The target is VapC, a ribonuclease from Actinomycetes.

Target sequence: MIVVDASVWVDLLRGVLPSGYADRIRIAGCVSPPHVDFEVGSALIRLARRGELEFDQARELIAAFSTHPVERIREPVDSVTAVGMIDNATYADAGYIALAQRLACPLMTLDDGMQKAARIHGVEVMGASG

Starting sequence of the 90-residue minibinder: PSFEEKFAAYGKKLRAGTVTEAEAREIISVLIEYSDERIRQAEEALPEEGEHALRTKSRFEFFRAIFRLAKERLAKNADKLKDLFFLALS

Co-folded model of the target and the binder:
């Protein structure tokens, strides 16, 4: 089981995720907190505003992710746990770390800042296979 | 040959690292074809299977969108195609 953040989903959707990450997801399985949907959407819209995607492509990818069967998991306690992490992370990033901490499973993210914050709070960062 | 027979052969070539760009494009086209077929089957099964059919439909809509939009990138990077191939078919 791996908690997967928006940066991984965005690069998967764009076909640019580094080799080995998708294989880890396939073997271990994954979950994400529900706010992942708006974070993926926000990232794709930002890419479109910068001209790195067409807006129609961003819309299609958002629709595709919204239907993806990845389990969206949170408990109310995660919101409280995340408050204790805000010295090292945004509150949204802390939501991923709090979930990974409660489930006692690794976090997968391509964001160096979130990786650092996860390690500070005792959450293993899952890298690519092999 | 059936989808199963094609995917068995493609899987071997992808793991061996012997896929050319032309072969990668063929694999992606067959993955899109397969996704279309699985979506149609899931839609036909919706009255009997409900949420299970919806999850199957959603899964293949997700992968079909990736294969359609990232075909050029994936054709040029066999390792990324390999990862997505096995993820989609798992």
């Amino acid at each position: 089981m791996i908690v997967v953040d928006a940066s991984v989903w965005v690069d998967l959707l764009r076909g640019v995720l580094p080799s080995g990450y998708a294989d880890r997801i396939r073997i271990a399985g994954c979950v994400s907190p529900p706010h992942v949907d708006f974070e993926v959407g926000s990232a794709l819209i930002r890419l479109a505003r910068r001209g790195e995607l067409e807006f129609d492509q961003a819309r299609e990818l958002i629709a595709a992710f919204s239907t993806h069967p990845v389990e969206r998991i949170r408990e109310p306690v995660d919101s409280v746990t995340a408050v204790g992490m805000i010295d090292n992370a945004t509150y949204a990033d802390a939501g991923y770390i709090a979930l990974a901490q409660r489930l006692a499973c690794p976090l997968m993210t391509l964001d160096d800042g979130m990786q650092k914050a996860a390690r500070i709070h005792g959450v293993e960062v899952m890298g690519a296979s092999g | 040959p059936s989808f199963e027979e094609k995917f068995a052969a493609y899987g071997k070539k992808l793991r061996a690292g012997t896929v050319t760009e032309a072969e990668a494009r063929e694999i992606i086209s067959v993955l899109i074809e397969y996704s279309d077929e699985r979506i149609r089957q899931a839609e036909e099964a919706l009255p009997e299977e409900g949420e299970h059919a919806l999850r199957t439909k959603s899964r293949f809509e997700f992968f079909r969108a990736i294969f359609r939009l990232a075909k050029e990138r994936l054709a040029k990077n066999a390792d990324k195609l390999k990862d997505l191939f096995f993820l989609a078919l798992s």

The site on VapC combines hydrophobic helical residues, including W9, L12, L13, L61 and F65, with loops around G15 to G20 and H68 to P69. It also holds the charged target residues R14, R26 and E60. The binder meets this surface with its third and fourth helices. In what follows, target residues are identified as such, and all others belong to the binder. All structures are computed, and the effect of each substitution is inferred from a prediction of the interface, with nothing measured. Each variant is made from and compared with the best design so far, called the working design.

The first variant combines R55M, K80Y and F86E. R55 on helix 3 grazes target P69, while on helix 4 K80 rests against target V16 and L17, and F86 against target R26. Predicted binding is sharply reduced, and the binder cannot be placed with confidence. Disturbing two helix 4 contacts at once may be responsible, but no substitution can be singled out.

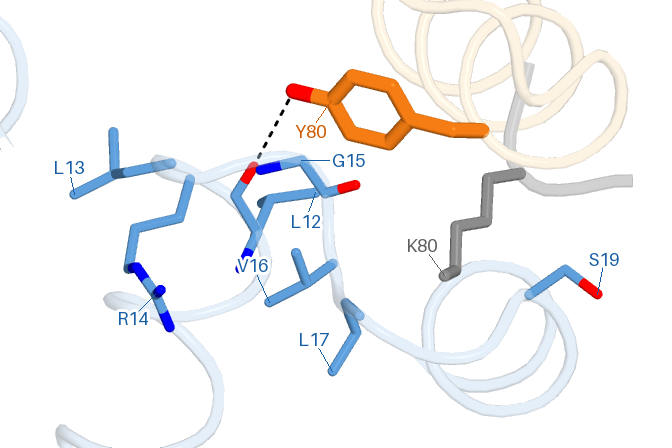
K80Y beside target V16 and L17, with the old side chain in gray, the new one in orange and target residues in blue. Here and below, any dashes link polar atoms that lie close in one sampled model; only those that persist from model to model count as bonds in the text.

S58E, E61H and F62Q all fall on helix 3. S58 hydrogen-bonds to the backbone of target T67, which E61 brushes, and F62 sits among target W9, L12, L13, A64, F65 and H68. The variant is predicted to destabilize the complex greatly. No reliable arrangement emerges, plausibly in part because a polar amide replaces an aromatic ring in largely hydrophobic surroundings.

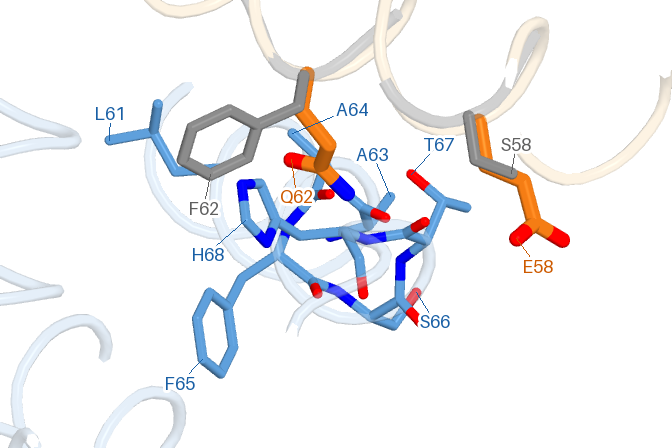
F62Q and S58E near target F65, T67 and H68, overlaid on the working design's pose.

A65F enlarges a helix 3 residue that lies just within reach of target E60 and A64. This variant underperforms badly in silico and has no well-defined binding mode. The likely reason is crowding: an alanine that makes little contact can still occupy a gap too narrow for a ring.

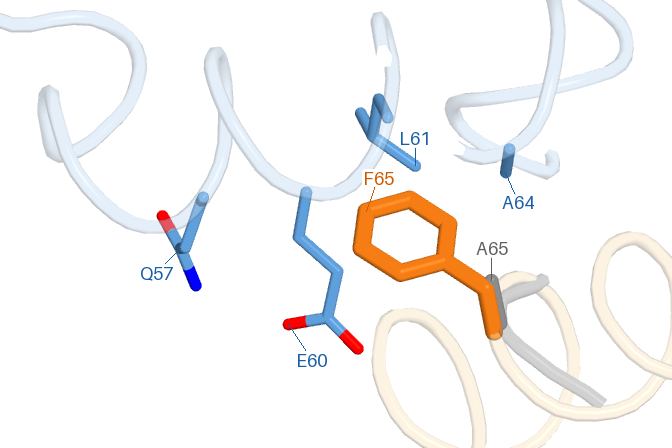
A65F near target E60, L61 and A64, overlaid on the working design's pose.

K80F replaces the lysine lying along target V16 and L17. The substitution is predicted to weaken binding. The ring contacts target L12, G15 and L17, but L84 loses target L12 and R59 loses target P69. A flexible lysine may follow this loop more easily than a rigid ring, whose new contacts seem to come at the expense of existing ones.

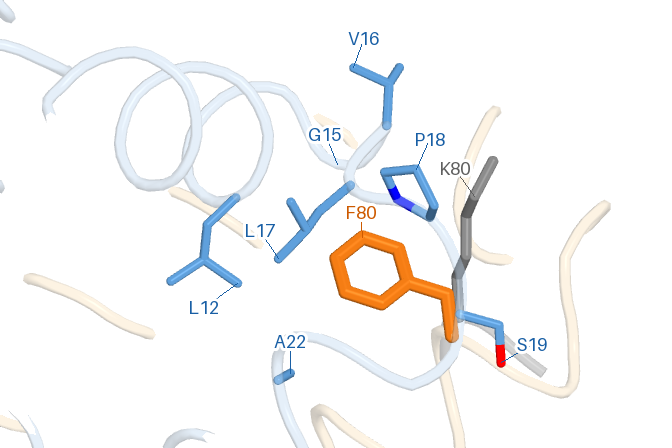
K80F with target L12, G15, V16 and L17.

The next variant carries F62L, R73N and L84K. F62 occupies the hydrophobic patch around target L12 and L13, R73 hydrogen-bonds to the backbone of target R14 and leans on target V16, and L84 contacts target L12. Predicted binding falls steeply, leaving no dependable model of the complex. Shrinking one hydrophobic side chain and giving another a charge probably undermines the packing around target L12, although the effects cannot be separated.

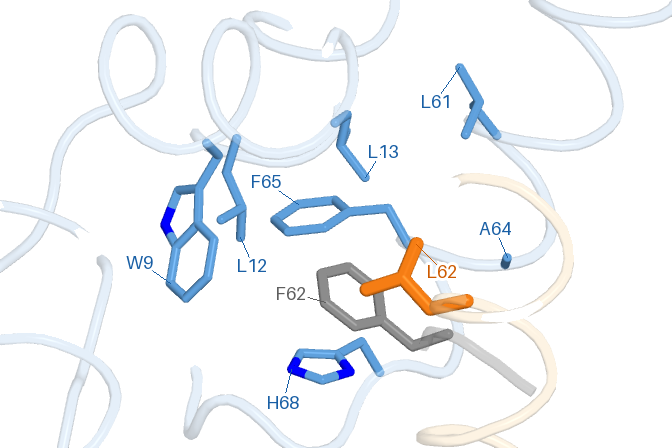
F62L among target W9, L12, L13, F65 and H68.

A70N alters a helix 3 alanine in faint contact with target R14 and G15. The variant strongly outperforms in silico and becomes the working design. N70 hydrogen-bonds to the backbone of target L13 and fits against target R14 and G15, while R55 settles onto target P69. Backbone carbonyls near the end of a helix often lack partners, and the short amide appears well placed to supply one.

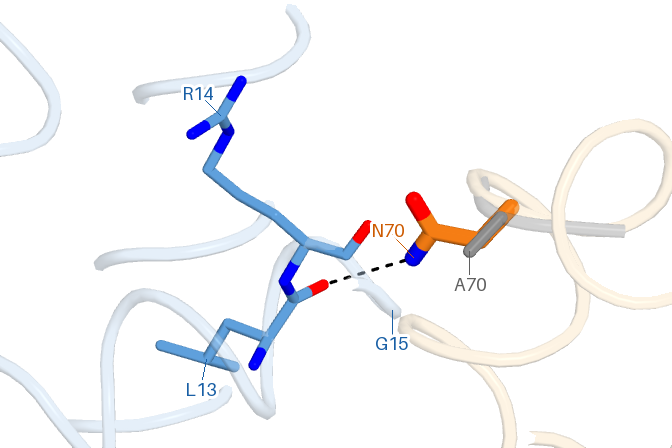
A70N beside target L13, R14 and G15.

S58N, L69I and D79L are then made together. In the working design, S58 rests on target T67, L69 on helix 3 lies against target E60 and L61, and D79 on helix 4 skims target S19. The combination is predicted to stabilize the complex, and all three substitutions are carried forward. N58 hydrogen-bonds to the backbone of target T67 and I69 also reaches target Q57, while L79 stays marginal and D83 loses its hydrogen bond to the backbone of target G20. The gain may therefore come from helix 3, though no substitution is isolated.

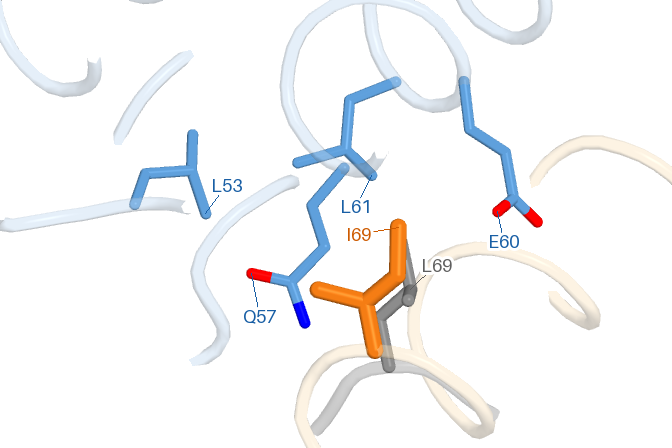
L69I with target L53, Q57, E60 and L61.

L84E and S90Y change the leucine against target L12 and the terminal serine against target R26. Predicted binding is reduced. Both new side chains make only glancing contact, and I66 loses target L12, although L87 gains target A22. A hydrogen bond from R55 to the backbone of target P69 also disappears. A carboxylate is probably a poor neighbor for the target's leucine, but the tyrosine may share the cost.

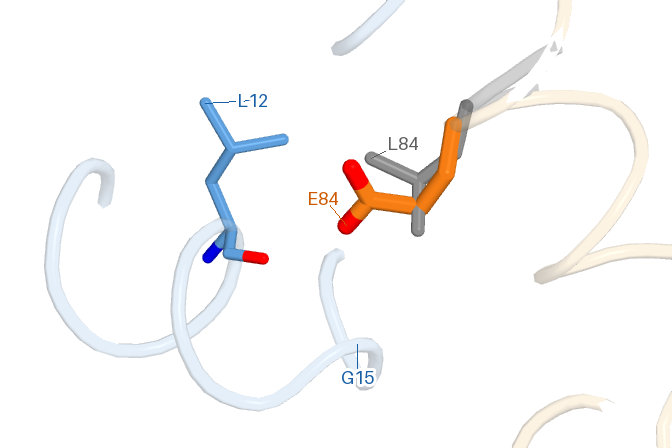
L84E near target L12 and G15.

H52P and N58H modify helix 3, where H52 has no consistent target contact and N58 hydrogen-bonds to the backbone of target T67. The pair is predicted to strengthen binding and joins the working design. H58 keeps the same hydrogen bond and packing, whereas R55 loses its bond to the backbone of target P69 and F62 loses target A64. These contacts do not explain the improvement.

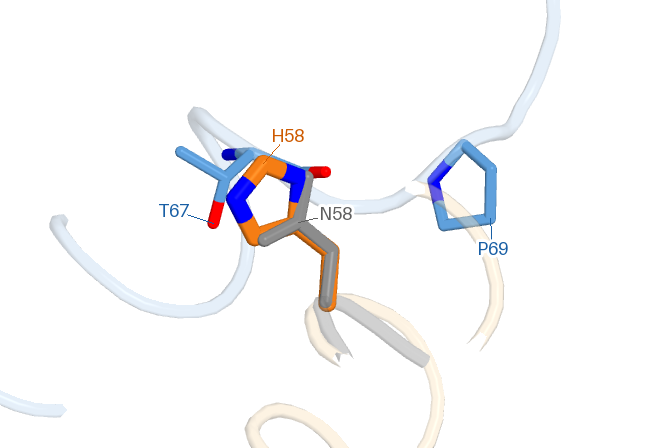
N58H beside target T67 and P69.

Another variant brings together A65W, R73Y and K80D. A65 lightly contacts target E60, L61 and A64, while R73 and K80 both touch target V16 and hydrogen-bond to the backbone of target R14 and L17, respectively. The result is a large predicted destabilization, with the binder's placement uncertain. Crowding by tryptophan would agree with A65F, and replacing both loop contacts may add to it.

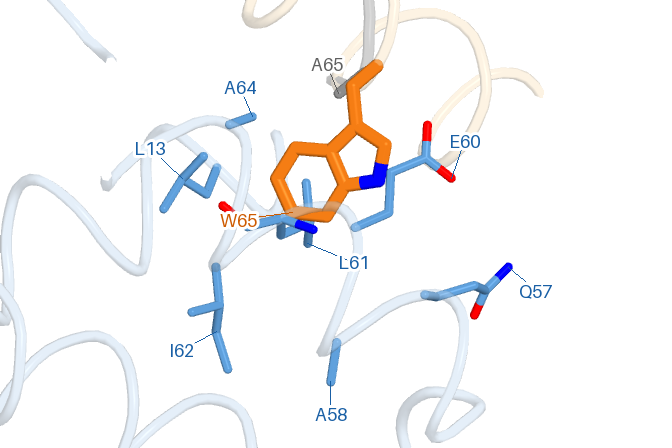
A65W near target E60, L61 and A64, overlaid on the working design's pose.

R59Y and F62H replace the arginine against target P69 and the phenylalanine among target W9, L12, L13, F65 and H68. In silico, the variant underperforms by a wide margin. Y59 hardly reaches target P69, and H62 retains only target L13 and H68. The smaller, more polar ring seems unable to cover the hydrophobic patch, though R59Y may also contribute.

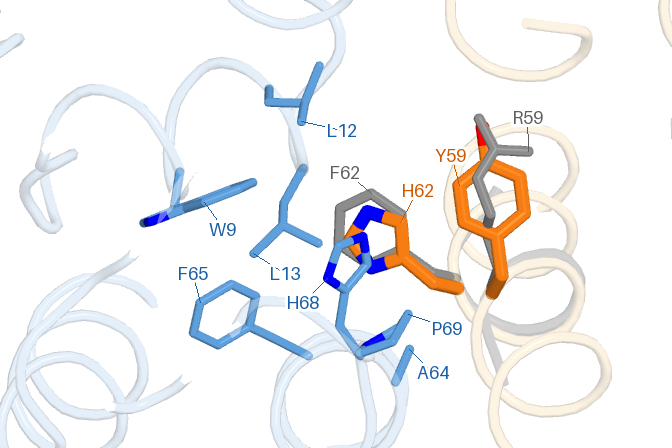
F62H and R59Y with target W9, L12, L13, H68 and P69.

A65S adds a hydroxyl to the alanine bordering target E60, L61 and A64. Predicted binding is essentially unchanged, so the working design keeps alanine. S65 contacts and hydrogen-bonds to target E60, and F62 regains target A64. Serine is apparently small enough to fit, but its hydrogen bond may only repay the cost of displacing water.

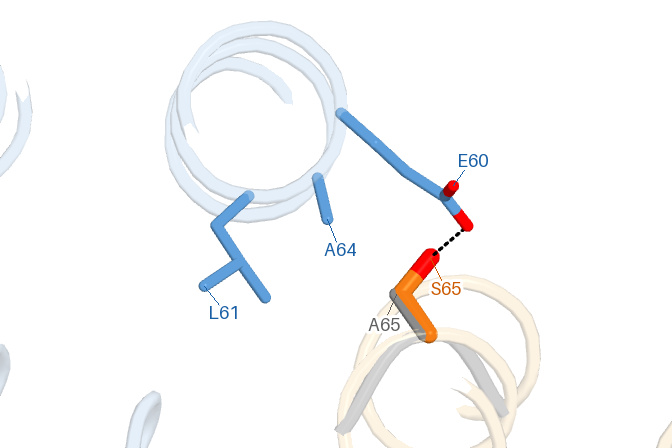
A65S beside target E60, L61 and A64.

R55K exchanges the arginine resting on target P69 for another long, basic residue. The variant performs about equally in silico and is not retained. Lysine makes the same contact, which suggests that the guanidinium group is dispensable here.

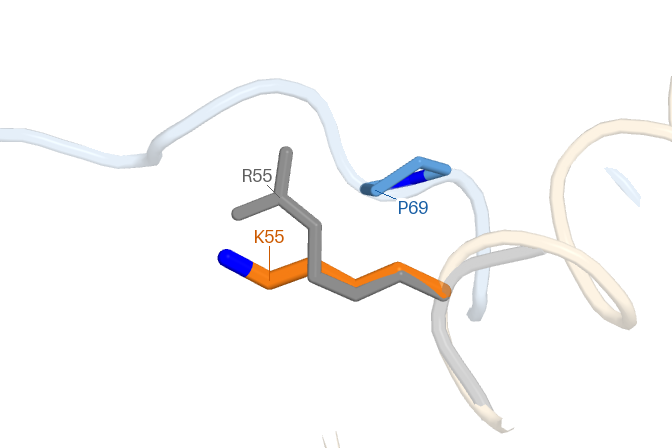
R55K next to target P69.

H58T replaces the histidine that lies against target T67 and hydrogen-bonds to its backbone. This substitution is predicted to destabilize the complex. Threonine preserves both interactions, but F62 loses target W9 while gaining target A64. The branched side chain may shift how the nearby ring is seated, so the hydrogen bond alone seems an incomplete guide to this position.

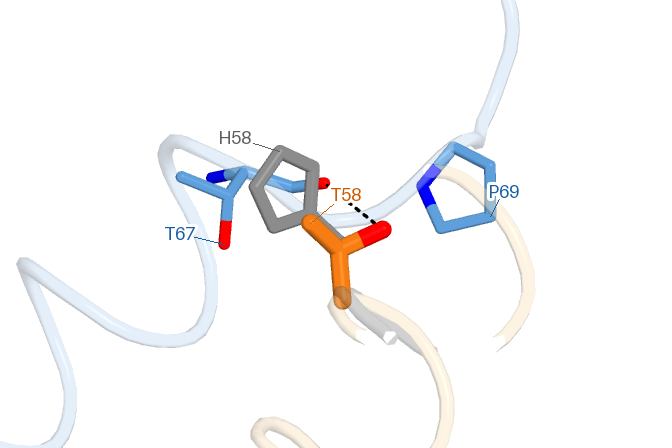
H58T beside target T67 and P69.

F3R, H58N and L79D alter the same histidine at target T67, along with two residues lacking persistent target contacts, F3 on helix 1 and L79 on helix 4. Predicted binding stays about level, and the working design stands. N58 maintains the backbone hydrogen bond, D79 brushes target S19, and L87 loses target I25. Asparagine thus seems a reasonable alternative at position 58, which cautions against crediting histidine alone for the gain it shares with H52P.

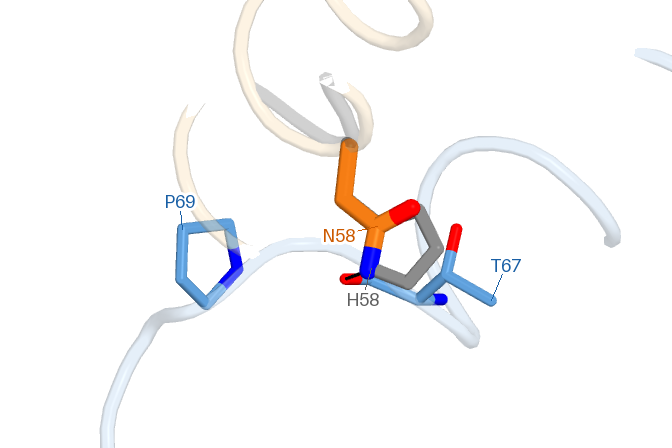
H58N beside target T67 and P69.

H58R, I69V and L87F span both interface helices. H58 bonds to the backbone of target T67, I69 contacts target Q57, E60 and L61, and L87 lies among target L12, I25 and R26. Together they are predicted to weaken binding severely. V69 keeps the same partners, but R58 lacks the hydrogen bond and F87 trades target I25 for target A22. D83 also loses target A22, and L84 loses target L12. The missing bond and a helix 4 unsettled by the larger ring are both plausible causes.

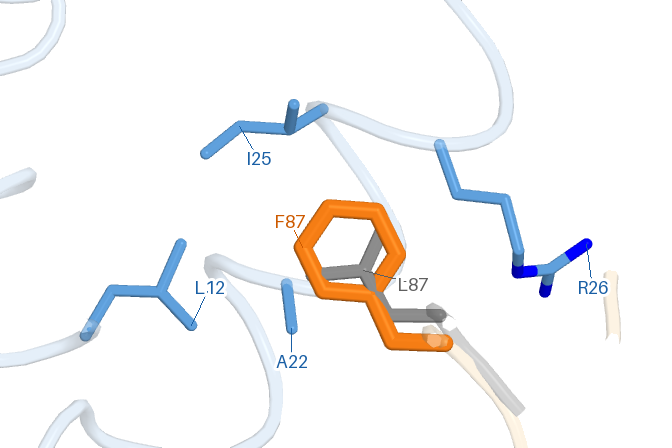
L87F among target L12, A22, I25 and R26.

R55A and F62S shorten the arginine on target P69 and the phenylalanine in the hydrophobic patch. The variant underperforms in silico. A55 scarcely meets target P69, while S62 hydrogen-bonds to target H68 and the backbone of target A64. The ring's contacts with target W9, L12, L13 and F65 are gone, and I66 loses target L12. The new polar bonds appear to compensate only partly for the lost packing.

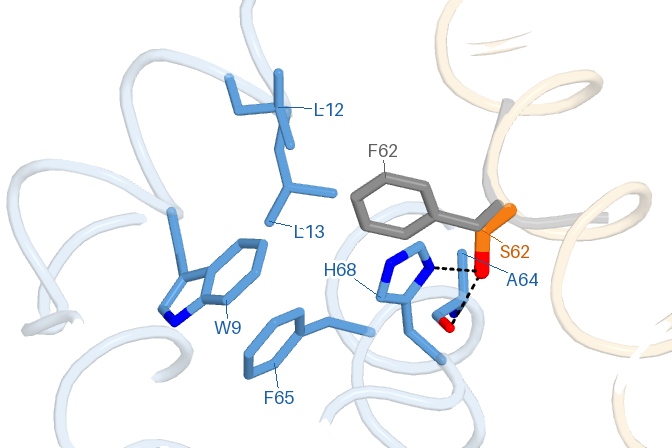
F62S with target W9, L12, L13, A64, F65 and H68.

F3R is next paired with R73N. F3 has no regular partner on the target, whereas R73 touches target V16 and bonds to the backbone of target R14, close to that residue's positive charge. There is no appreciable change in predicted binding, and neither substitution is kept. Neither new residue engages the target consistently, and L84 loses target L12. Relief of charge repulsion may offset the lost contacts. The result also suggests that F62L or L84K accounts for more of the earlier steep decline than R73N does.

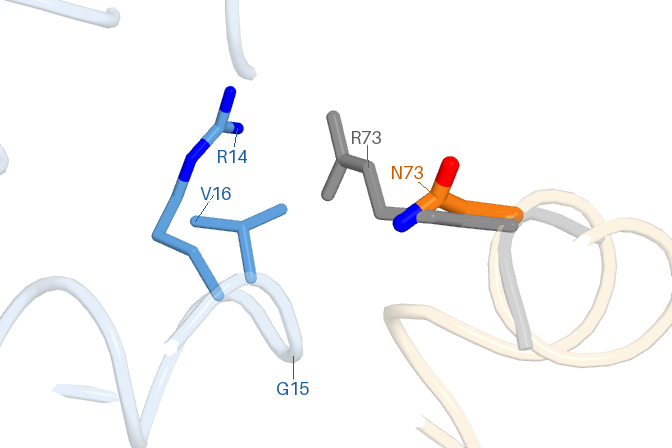
R73N near target R14, G15 and V16.

A65H, I69R and S90W enlarge the alanine near target A64, the isoleucine against target Q57, E60 and L61, and the serine on target R26. Predicted binding is greatly reduced, and no trustworthy pose is obtained. Bulk at position 65 is again a likely cause, possibly compounded by a charged side chain beside target L61.

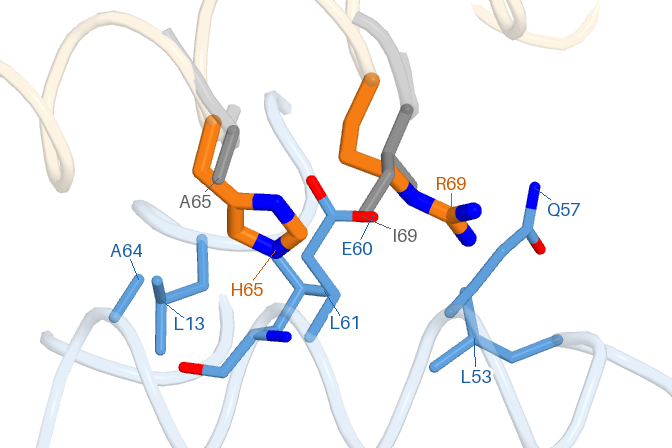
I69R and A65H near target Q57, E60, L61 and A64, overlaid on the working design's pose.

The best design overall is the working design formed by adding H52P and N58H. It differs from the start by H52P, S58H, L69I, A70N and D79L, far outperforms it in silico, and has a confidently predicted interface.

Final sequence: PSFEEKFAAYGKKLRAGTVTEAEAREIISVLIEYSDERIRQAEEALPEEGEPALRTKHRFEFFRAIFRINKERLAKNALKLKDLFFLALS

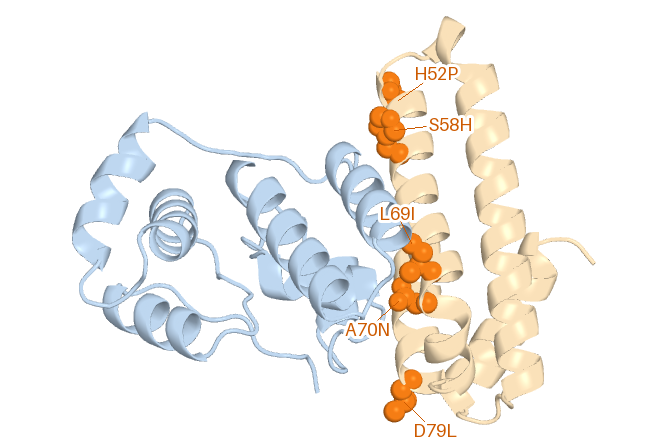
The whole final complex, with the target in pale blue, the binder in pale orange and side chains that differ from the start as orange spheres.

Against this target, the predictions favor a hydrophobic center flanked by hydrogen bonds to the target's backbone. Phenylalanine at binder position 62 covers the patch around target W9, L12 and L13, supported by the aliphatic I66, L84 and L87. Asparagine at 70, bonding to the backbone of target L13, gives the clearest gain from a single substitution. Histidine or asparagine suits position 58 opposite target T67, and lysine suits position 80 along the target's loop. I69 lies against target Q57, E60 and L61, beside a modelled salt bridge from R68 to target E60 whose contribution is untested.

Position 65 is best kept as small as alanine or serine, while positions 55 and 73 appear more permissive, accepting lysine and asparagine, respectively. The predictions disfavor bulky rings at 65, phenylalanine at 80 and threonine at 58. On the less direct evidence of combined substitutions, they also disfavor smaller or polar residues at 62 and a charge at 84.